The surface this binder covers lies on a bacterial PadR transcription regulator N-terminal domain. It combines exposed aromatic rings on a helix and neighboring strands with a loop rich in arginine and lysine. All structures and binding effects here are computed estimates, and none has been tested by experiment.

Target sequence: MKILSRAEEIILLSILKLESDAYGVSIREQICKDTGDTWSFASIYTPLDKLRKKGFVKKIKGNPLPERGGKRKFFYEVTPDGKKALIELYKTHRKVWSDVPRIELEFNGGSK

Starting binder sequence: MTEDELWELFELIWDALDEIEEDGDDDEDEEEREELLELLEEAFENNPELFSKEFDFYAEIIRKILDLEDEEEEEEEE

Modelled complex:
Amino acid sequence: MKILSRAEEIILLSILKLESDAYGVSIREQICKDTGDTWSFASIYTPLDKLRKKGFVKKIKGNPLPERGGKRKFFYEVTPDGKKALIELYKTHRKVWSDVPRIELEFNGGSK
Amino acid sequence: MTEDELWELFELIWDALDEIEEDGDDDEDEEEREELLELLEEAFENNPELFSKEFDFYAEIIRKILDLEDEEEEEEEE
Repeated sequence: MKILSRAEEIILLSILKLESDAYGVSIREQICKDTGDTWSFASIYTPLDKLRKKGFVKKIKGNPLPERGGKRKFFYEVTPDGKKALIELYKTHRKVWSDVPRIELEFNGGSK
Repeated sequence: MTEDELWELFELIWDALDEIEEDGDDDEDEEEREELLELLEEAFENNPELFSKEFDFYAEIIRKILDLEDEEEEEEEE
């Protein structure tokens, strides 16, 4: 079982934030909002496809759209397995971060 | 063509190819793959500057199409 990459983690979280409105462009916008970085479409769609093949996201067929020549728009939802993978990653991140001295990181994020 | 329109085109093509992959390959799917490839090539020829910004995704679409074809050609070579 492969662990989530950072790209996969960020994409899954973005899909969760977008709820029923998660598709390529909206995911890109959410990532830019959260990270300050503009990701290429390949940097989004390649990990998305891997997540789908792992069973961590599913594609939802939208209605056919006349402006797309009758072709559908696909949306993404995080599956229960995807949510479990995120929860396990979060637990691991908390453990890895919890013992790092603040002076080494100069970390001030409201730990009090 | 705007950058947002290019992204919509890429997403449309990617989604159509994924639908073909899920449903299996038949005669109607082969025509659709050729139609999608022609649409992509026409957009590239008309908007080379936009495609240079997203060349990695263009390459991924080409690879996805080739993966659907390579299984047959690989067997022929062997």

The binder is an acidic, 78-residue helical protein. Its first helix runs along the target's F41, Y45 and F74 and meets the basic loop at R68 and K71. Its second helix also reaches K71, and its third sits against F41. Each trial modifies the running best, initially the starting design. Replacements always refer to the binder.

Trial 1. Binder D4, in the first helix, has no steady target contact. Claim: the D4R variant and the running best bind about equally in the model. True or false?

Prediction: True, about equally. The arginine forms a salt bridge with target E29, but an exposed ion pair may gain little over contact with water. The starting design stays.

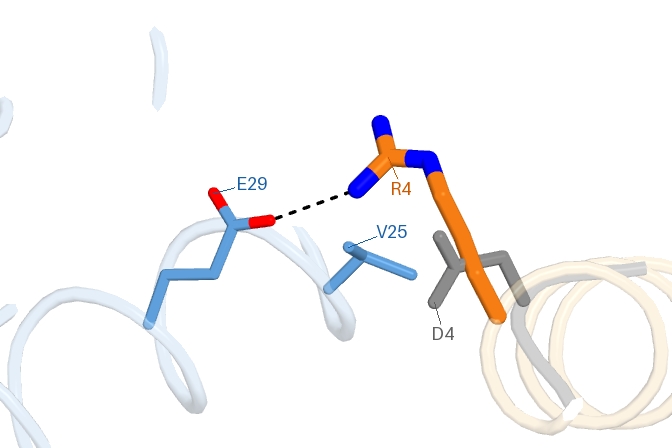
D4R near target V25 and E29, with the old side chain gray, the new one orange and target residues blue. These views use one predicted model apiece and draw its polar contacts as dashes; the description keeps to bonds found in a majority of the models.

Trial 2. Binder F55, in the third helix, has no lasting contact with the target. If we make F55A, do we lose predicted affinity?

Prediction: No, affinity is kept. Alanine makes no steady contact either, so the interface seems not to need this ring. The running best is unchanged.

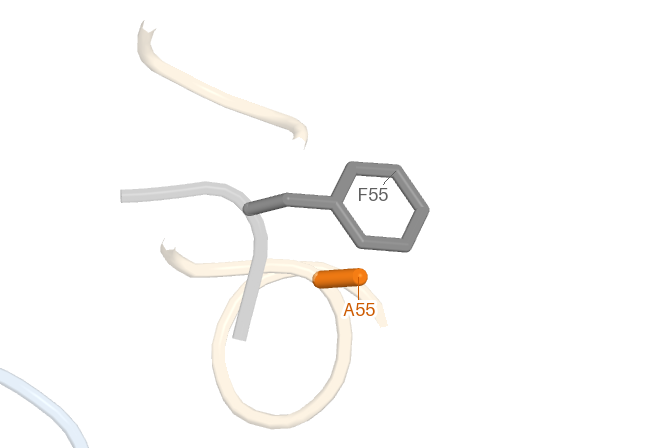
F55A, with no target residue close enough to draw.

Trial 3. In the first helix, W7 lies against target R28, S40 and F41, and E19 against target F74. E35, in the second, has no steady partner. Is the version with W7Y, E19Q and E35R a better modeled binder than the running best?

Prediction: No, it is poorer, and is dropped. It has no reliable modeled placement on the target. Losing negative charge may hurt against this basic surface, but no single replacement can be blamed.

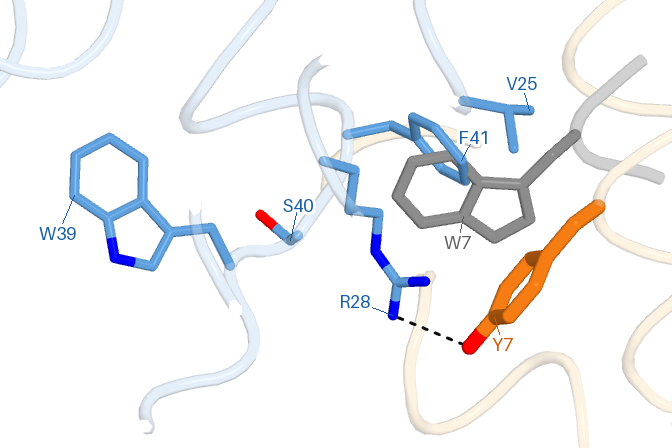
W7Y beside target R28, S40 and F41.

Trial 4. Binder W7 rests on target R28, S40 and F41, while D4 and third-helix L66 lack steady contacts. Claim: combining D4R, W7Y and L66R leaves predicted binding about equal. True or false?

Prediction: False; the variant binds better, and all three replacements are carried forward. R4 pairs with target E29, Y7 lies against R28 and F41, and R66 has no steady partner. Binder E11 gains a hydrogen bond to the target's V25 backbone. D4R alone made no clear difference, so the gain presumably involves W7Y, L66R or the combination.

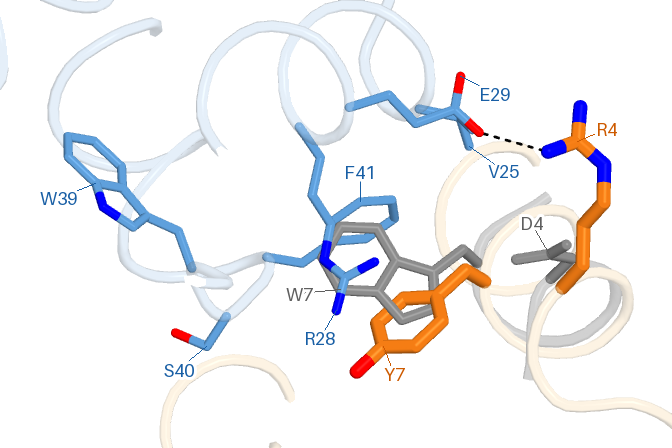
W7Y and D4R near target R28, E29 and F41.

Trial 5. Binder R4 now forms a salt bridge with target E29. If we make R4V, does predicted affinity fall?

Prediction: No, it holds. Valine has no steady target contact, which again suggests that the bridge contributes little. The running best keeps R4.

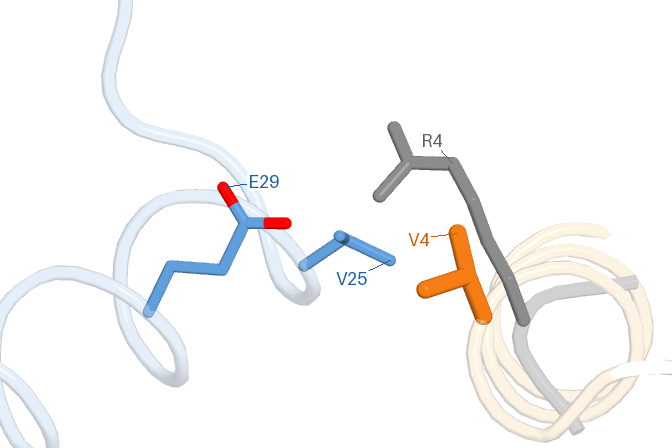
R4V near target V25 and E29.

Trial 6. Binder Y7 sits against target R28 and F41, second-helix E32 pairs with K71, and third-helix E60 grazes T46. Do Y7R, E32A and E60I together make a better modeled binder?

Prediction: No, a poorer one, which is set aside. Its position on the target is uncertain. Putting arginine beside target R28 and removing K71's acidic partner are both plausible costs, though the trial cannot separate them.

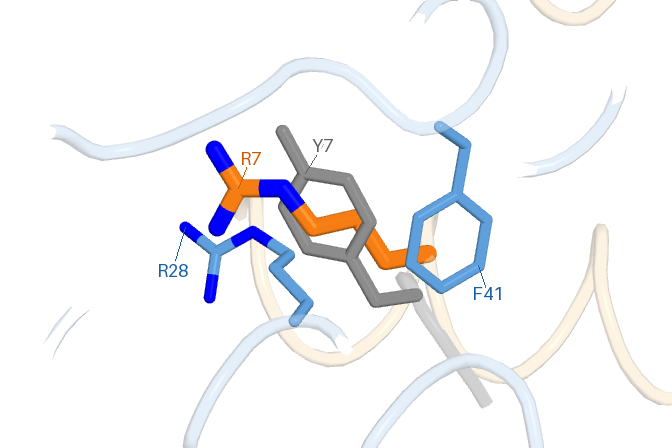
Y7R beside target R28 and F41.

Trial 7. Binder E22, late in the first helix, brushes target K59, K61 and F74. Claim: the E22D variant and the running best bind about equally in the model. True or false?

Prediction: True. The aspartate forms a salt bridge with K59, while binder F57 loses contact with target Y45. Either acid seems to suit these lysines, and E22 stays.

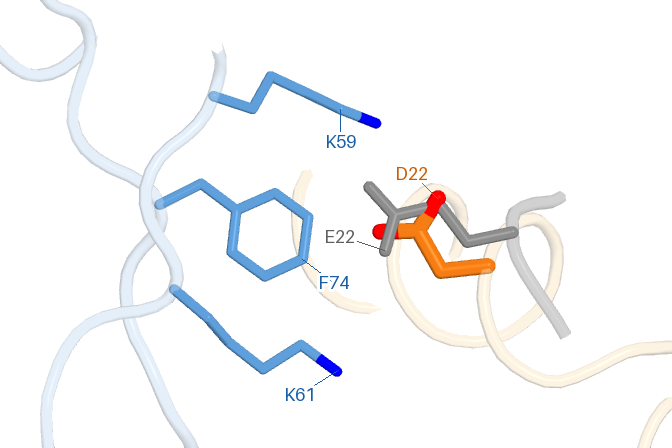
E22D near target K59, K61 and F74.

Trial 8. Binder E11, midway along the first helix, hydrogen-bonds to the target's V25 backbone and pairs with R68. If we make E11R, do we lose predicted affinity?

Prediction: Yes, it falls sharply, and no dependable binding arrangement emerges. A long, positive side chain probably crowds this spot and repels R68. The replacement is discarded.

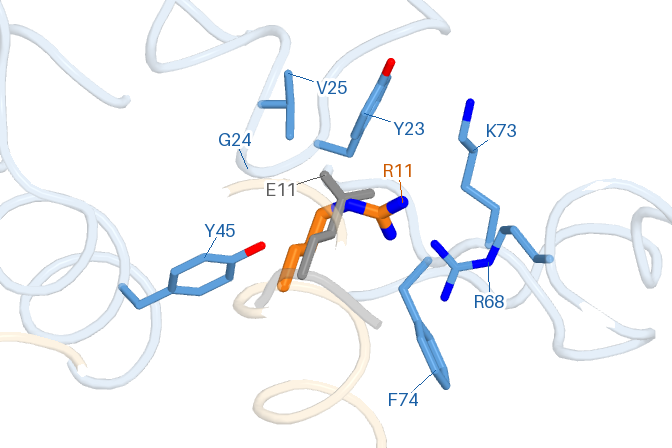
E11R among target V25, Y45 and R68.

Trial 9. Binder E19 only lightly touches target K61 and F74. Is the E19W version a better modeled binder than the running best?

Prediction: No, it is poorer, and E19 stays. The model cannot place this variant with confidence. The old contacts explain little, though added bulk or lost negative charge near the target's lysines could matter.

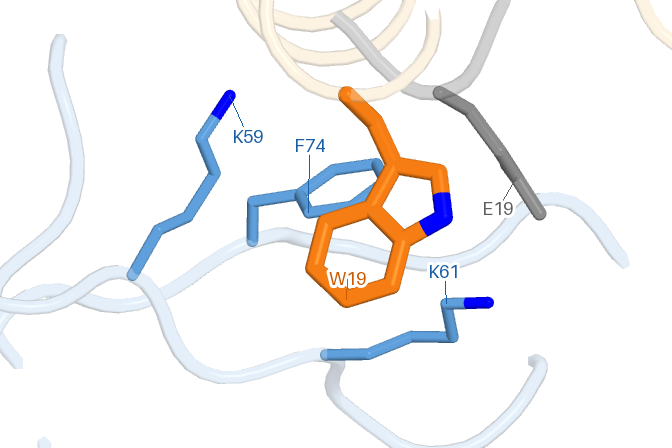
E19W near target K59, K61 and F74.

Trial 10. In the first helix, E8 grazes target V25 and R68, and D23 has no steady contact. Third-helix F57 rests against target F41 and Y45. Claim: E8R, D23E and F57L together leave predicted binding about equal. True or false?

Prediction: False; the variant binds far worse and is dropped. With no trustworthy model of the complex, the cause is uncertain. Arginine may repel target R68, and leucine may cover the aromatic patch less well.

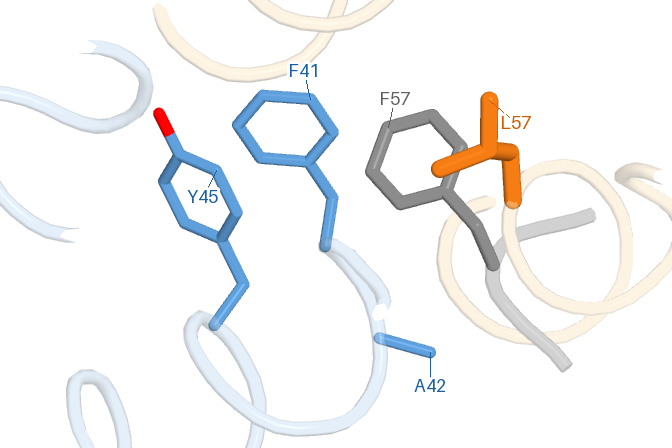
F57L beside target F41, A42 and Y45.

Trial 11. Binder D15, in the first helix, pairs with target R68, lies against F74 and hydrogen-bonds to its backbone. D23 has no steady partner, and E32 pairs with target K71. If we make D15E, D23L and E32D, do we lose predicted affinity?

Prediction: Yes, affinity falls, and the running best stands. The variant finds no convincing position. Changing the reach of two acids could disturb their pairings, but the individual effects are unresolved.

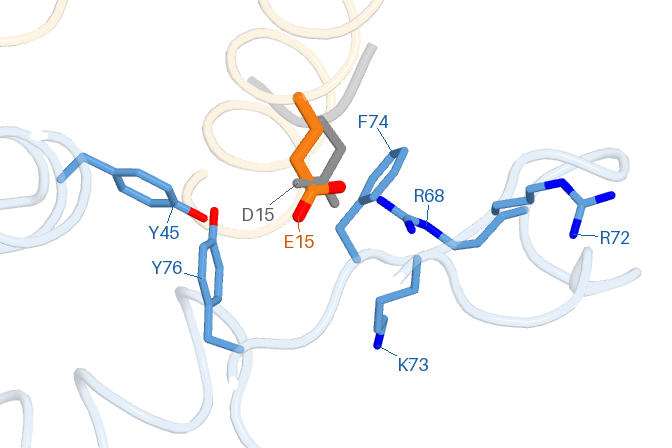
D15E near target R68, K73 and F74.

Trial 12. Binder E11 bonds with the target's V25 backbone and R68. Is the E11I version a better modeled binder than the running best?

Prediction: No, it is poorer and is not kept. Isoleucine nestles against target G24, V25, F41 and Y45, but cannot hydrogen-bond through its side chain. Nonpolar contact apparently fails to make up for the lost polar bonds.

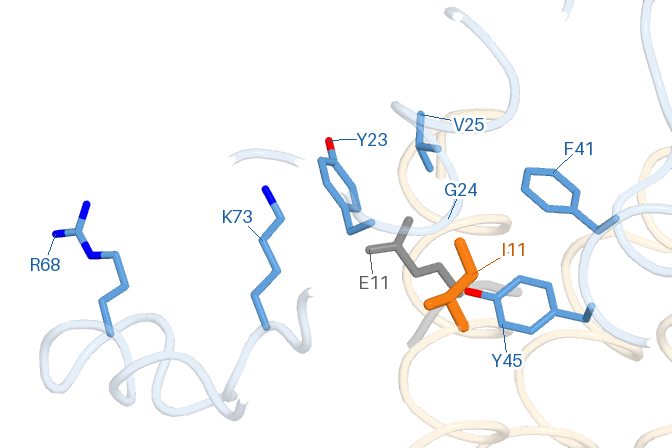
E11I among target G24, V25, F41 and Y45.

Trial 13. Binder D15 engages target R68 and both the ring region and backbone of F74. Claim: D15E alone leaves predicted binding about equal. True or false?

Prediction: False; the variant binds worse, so D15 stays. Glutamate still touches F74 and hydrogen-bonds to target Y76, but loses the R68 bridge and the backbone bond. Binder R4 gains a hydrogen bond to target Y23, while E11 loses its bridge to R68 and F57 its contact with Y45. One extra methylene seems enough to upset this network.

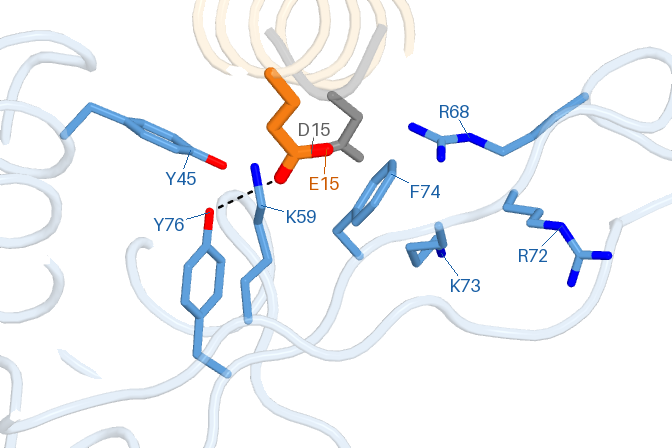
D15E near target R68, F74 and Y76.

Trial 14. Binder E11 still links the target's V25 backbone and R68. If we make E11S, do we lose predicted affinity?

Prediction: No, we gain a great deal, and this becomes the running best. Serine fits against target F41 and hydrogen-bonds to R68. Binder E8 now touches and hydrogen-bonds to target Y23, and R4 lies against E29. Given the arginine and isoleucine results, a small, polar side chain likely lets the helix settle while still engaging R68.

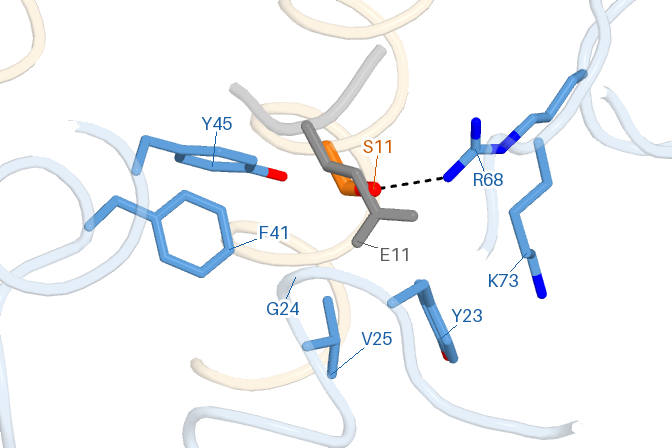
E11S among target Y23, F41 and R68.

Trial 15. Binder E60, in the third helix, makes only glancing contact with target T46. Is the E60M version a better modeled binder than the running best?

Prediction: Yes, it is better, and is carried forward. Methionine lies across target A42, Y45 and T46. Its flexible, nonpolar chain probably covers this uncharged patch more comfortably than a carboxylate can.

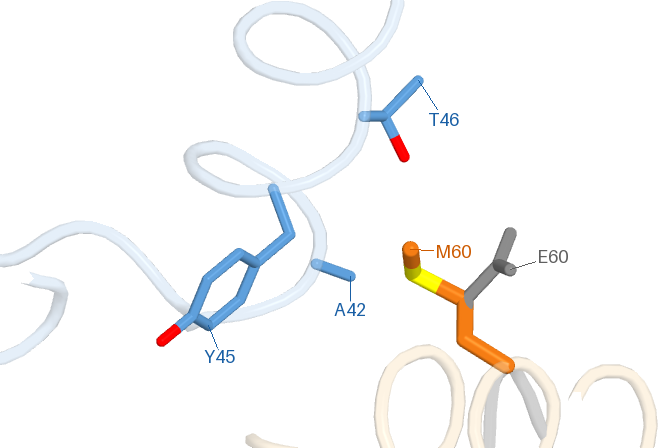
E60M beside target A42, Y45 and T46.

Trial 16. Binder Y7 contacts target R28 and F41, S11 contacts F41 and R68, and first-helix D18 pairs with K59 and touches F74. Claim: Y7L, S11Y and D18V together leave predicted binding about equal. True or false?

Prediction: False; the variant binds far worse and is discarded. No reliable complex is modeled. Tyrosine may be too bulky at position 11, but losing the Y7 ring and the D18 charge could also contribute.

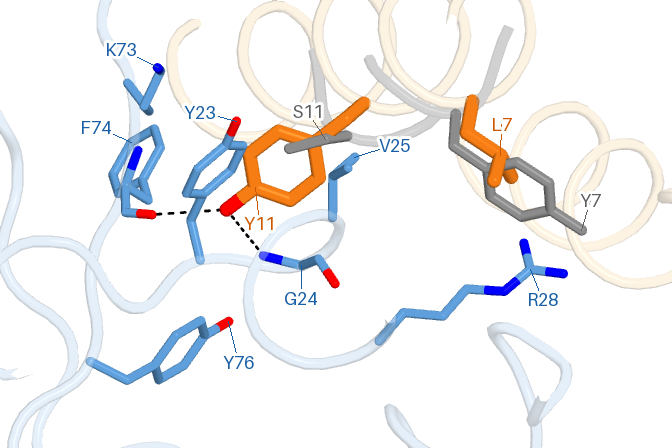
S11Y and Y7L near target V25, R28 and F74.

Trial 17. In the first helix, E8 touches target Y23 and V25, hydrogen-bonding to Y23 and pairing with R68. S11 meets F41 and R68, and L12 lies against R68 and K71. If we make E8Q, S11A and L12Y, do we lose predicted affinity?

Prediction: Yes, it drops steeply, and the running best stands. Q8 keeps the Y23 bond and V25 contact, A11 touches F41, and Y12 lies against K71 and F74. Binder D15 loses contact with target K73, and E19 its salt bridge to R72. None of the new residues engages R68, a likely shared cause.

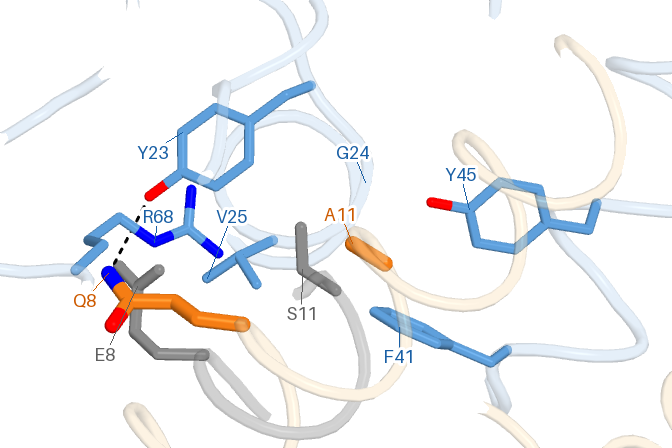
E8Q and S11A near target Y23, F41 and R68.

Trial 18. Binder E42, in the second helix, has no steady target contact. Is the E42S version a better modeled binder than the running best?

Prediction: No, they are on par, and E42 stays. Serine also stays clear of the target, so this position probably matters little to the interface.

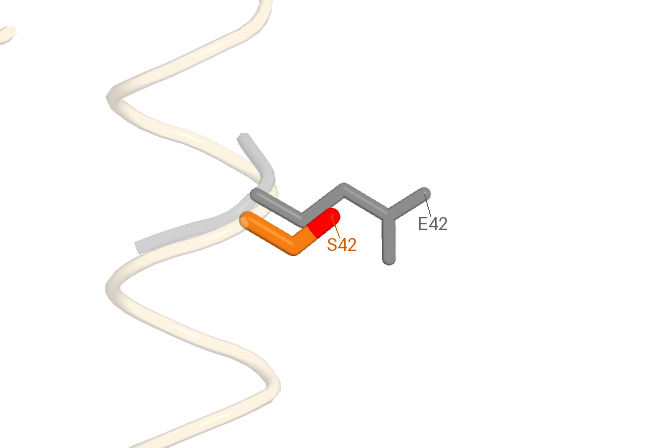
E42S, with no target residue within drawing range.

Trial 19. Binder F57 rests against target F41 and Y45. Claim: the F57Y variant and the running best bind about equally in the model. True or false?

Prediction: False; the variant binds far worse, so F57 stays. Tyrosine touches target S40 and F41 and hydrogen-bonds to the F41 backbone, but leaves Y45. Binder Y7 gains contact with G24 and V25 and a bond to the G24 backbone, while E8 loses Y23 and S11 loses F41. Accommodating the hydroxyl seems to shift the binder out of a better fit.

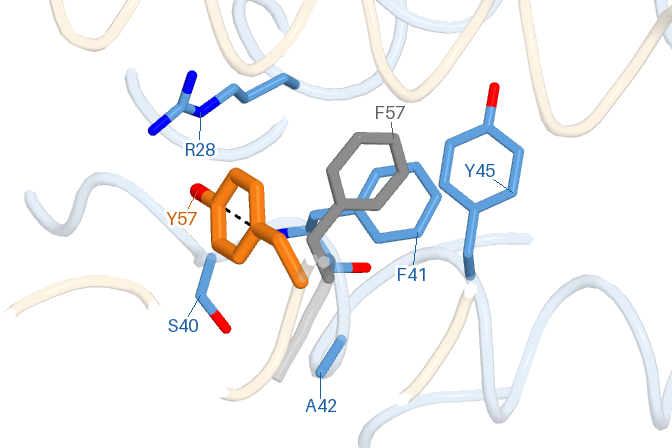
F57Y near target S40, F41 and Y45.

The overall best is the design from trial 15, carrying D4R, W7Y, E11S, E60M and L66R. It has a confidently modeled interface and is predicted to bind far better than the starting design.

Final binder sequence: MTERELYELFSLIWDALDEIEEDGDDDEDEEEREELLELLEEAFENNPELFSKEFDFYAMIIRKIRDLEDEEEEEEEE

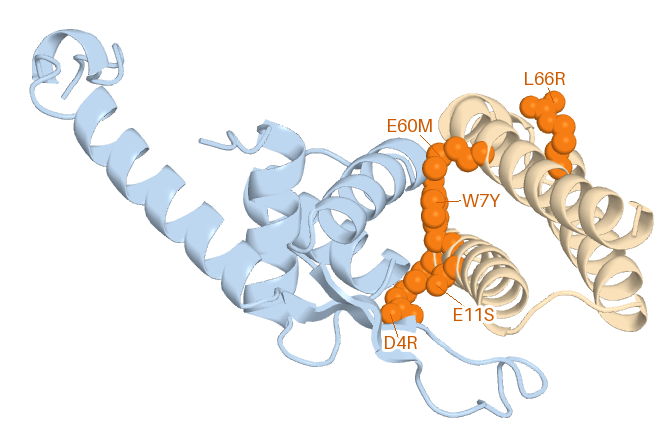
The final complex, with the target pale blue, the binder pale orange and side chains that differ from the start as orange spheres.

The predictions favor a binder that covers the target's F41 and Y45 with aromatic and nonpolar side chains. Binder Y7, F10, W14 and F57 do this, and methionine at 60 extends the cover to A42 and T46. Position 57 prefers phenylalanine to tyrosine.

Around target R68, the predictions favor precisely sized polar groups: a small hydrogen-bonding serine at binder position 11 and the short aspartate at 15, which also reaches the F74 backbone. Binder E8 and L12 complete this cluster, though neither was tested alone. Farther out, binder acids D18, E19, E22, D23 and E32 meet the target's lysines and R72, while positions 4, 42 and 55 tolerate the replacements tried.

The modeled results argue against bulky or positive side chains at 11, a longer acid at 15, tryptophan at 19, and combinations that strip R68 of its partners. A new salt bridge or hydrogen bond is no guarantee of better predicted binding, especially when it displaces contacts at the center of the interface.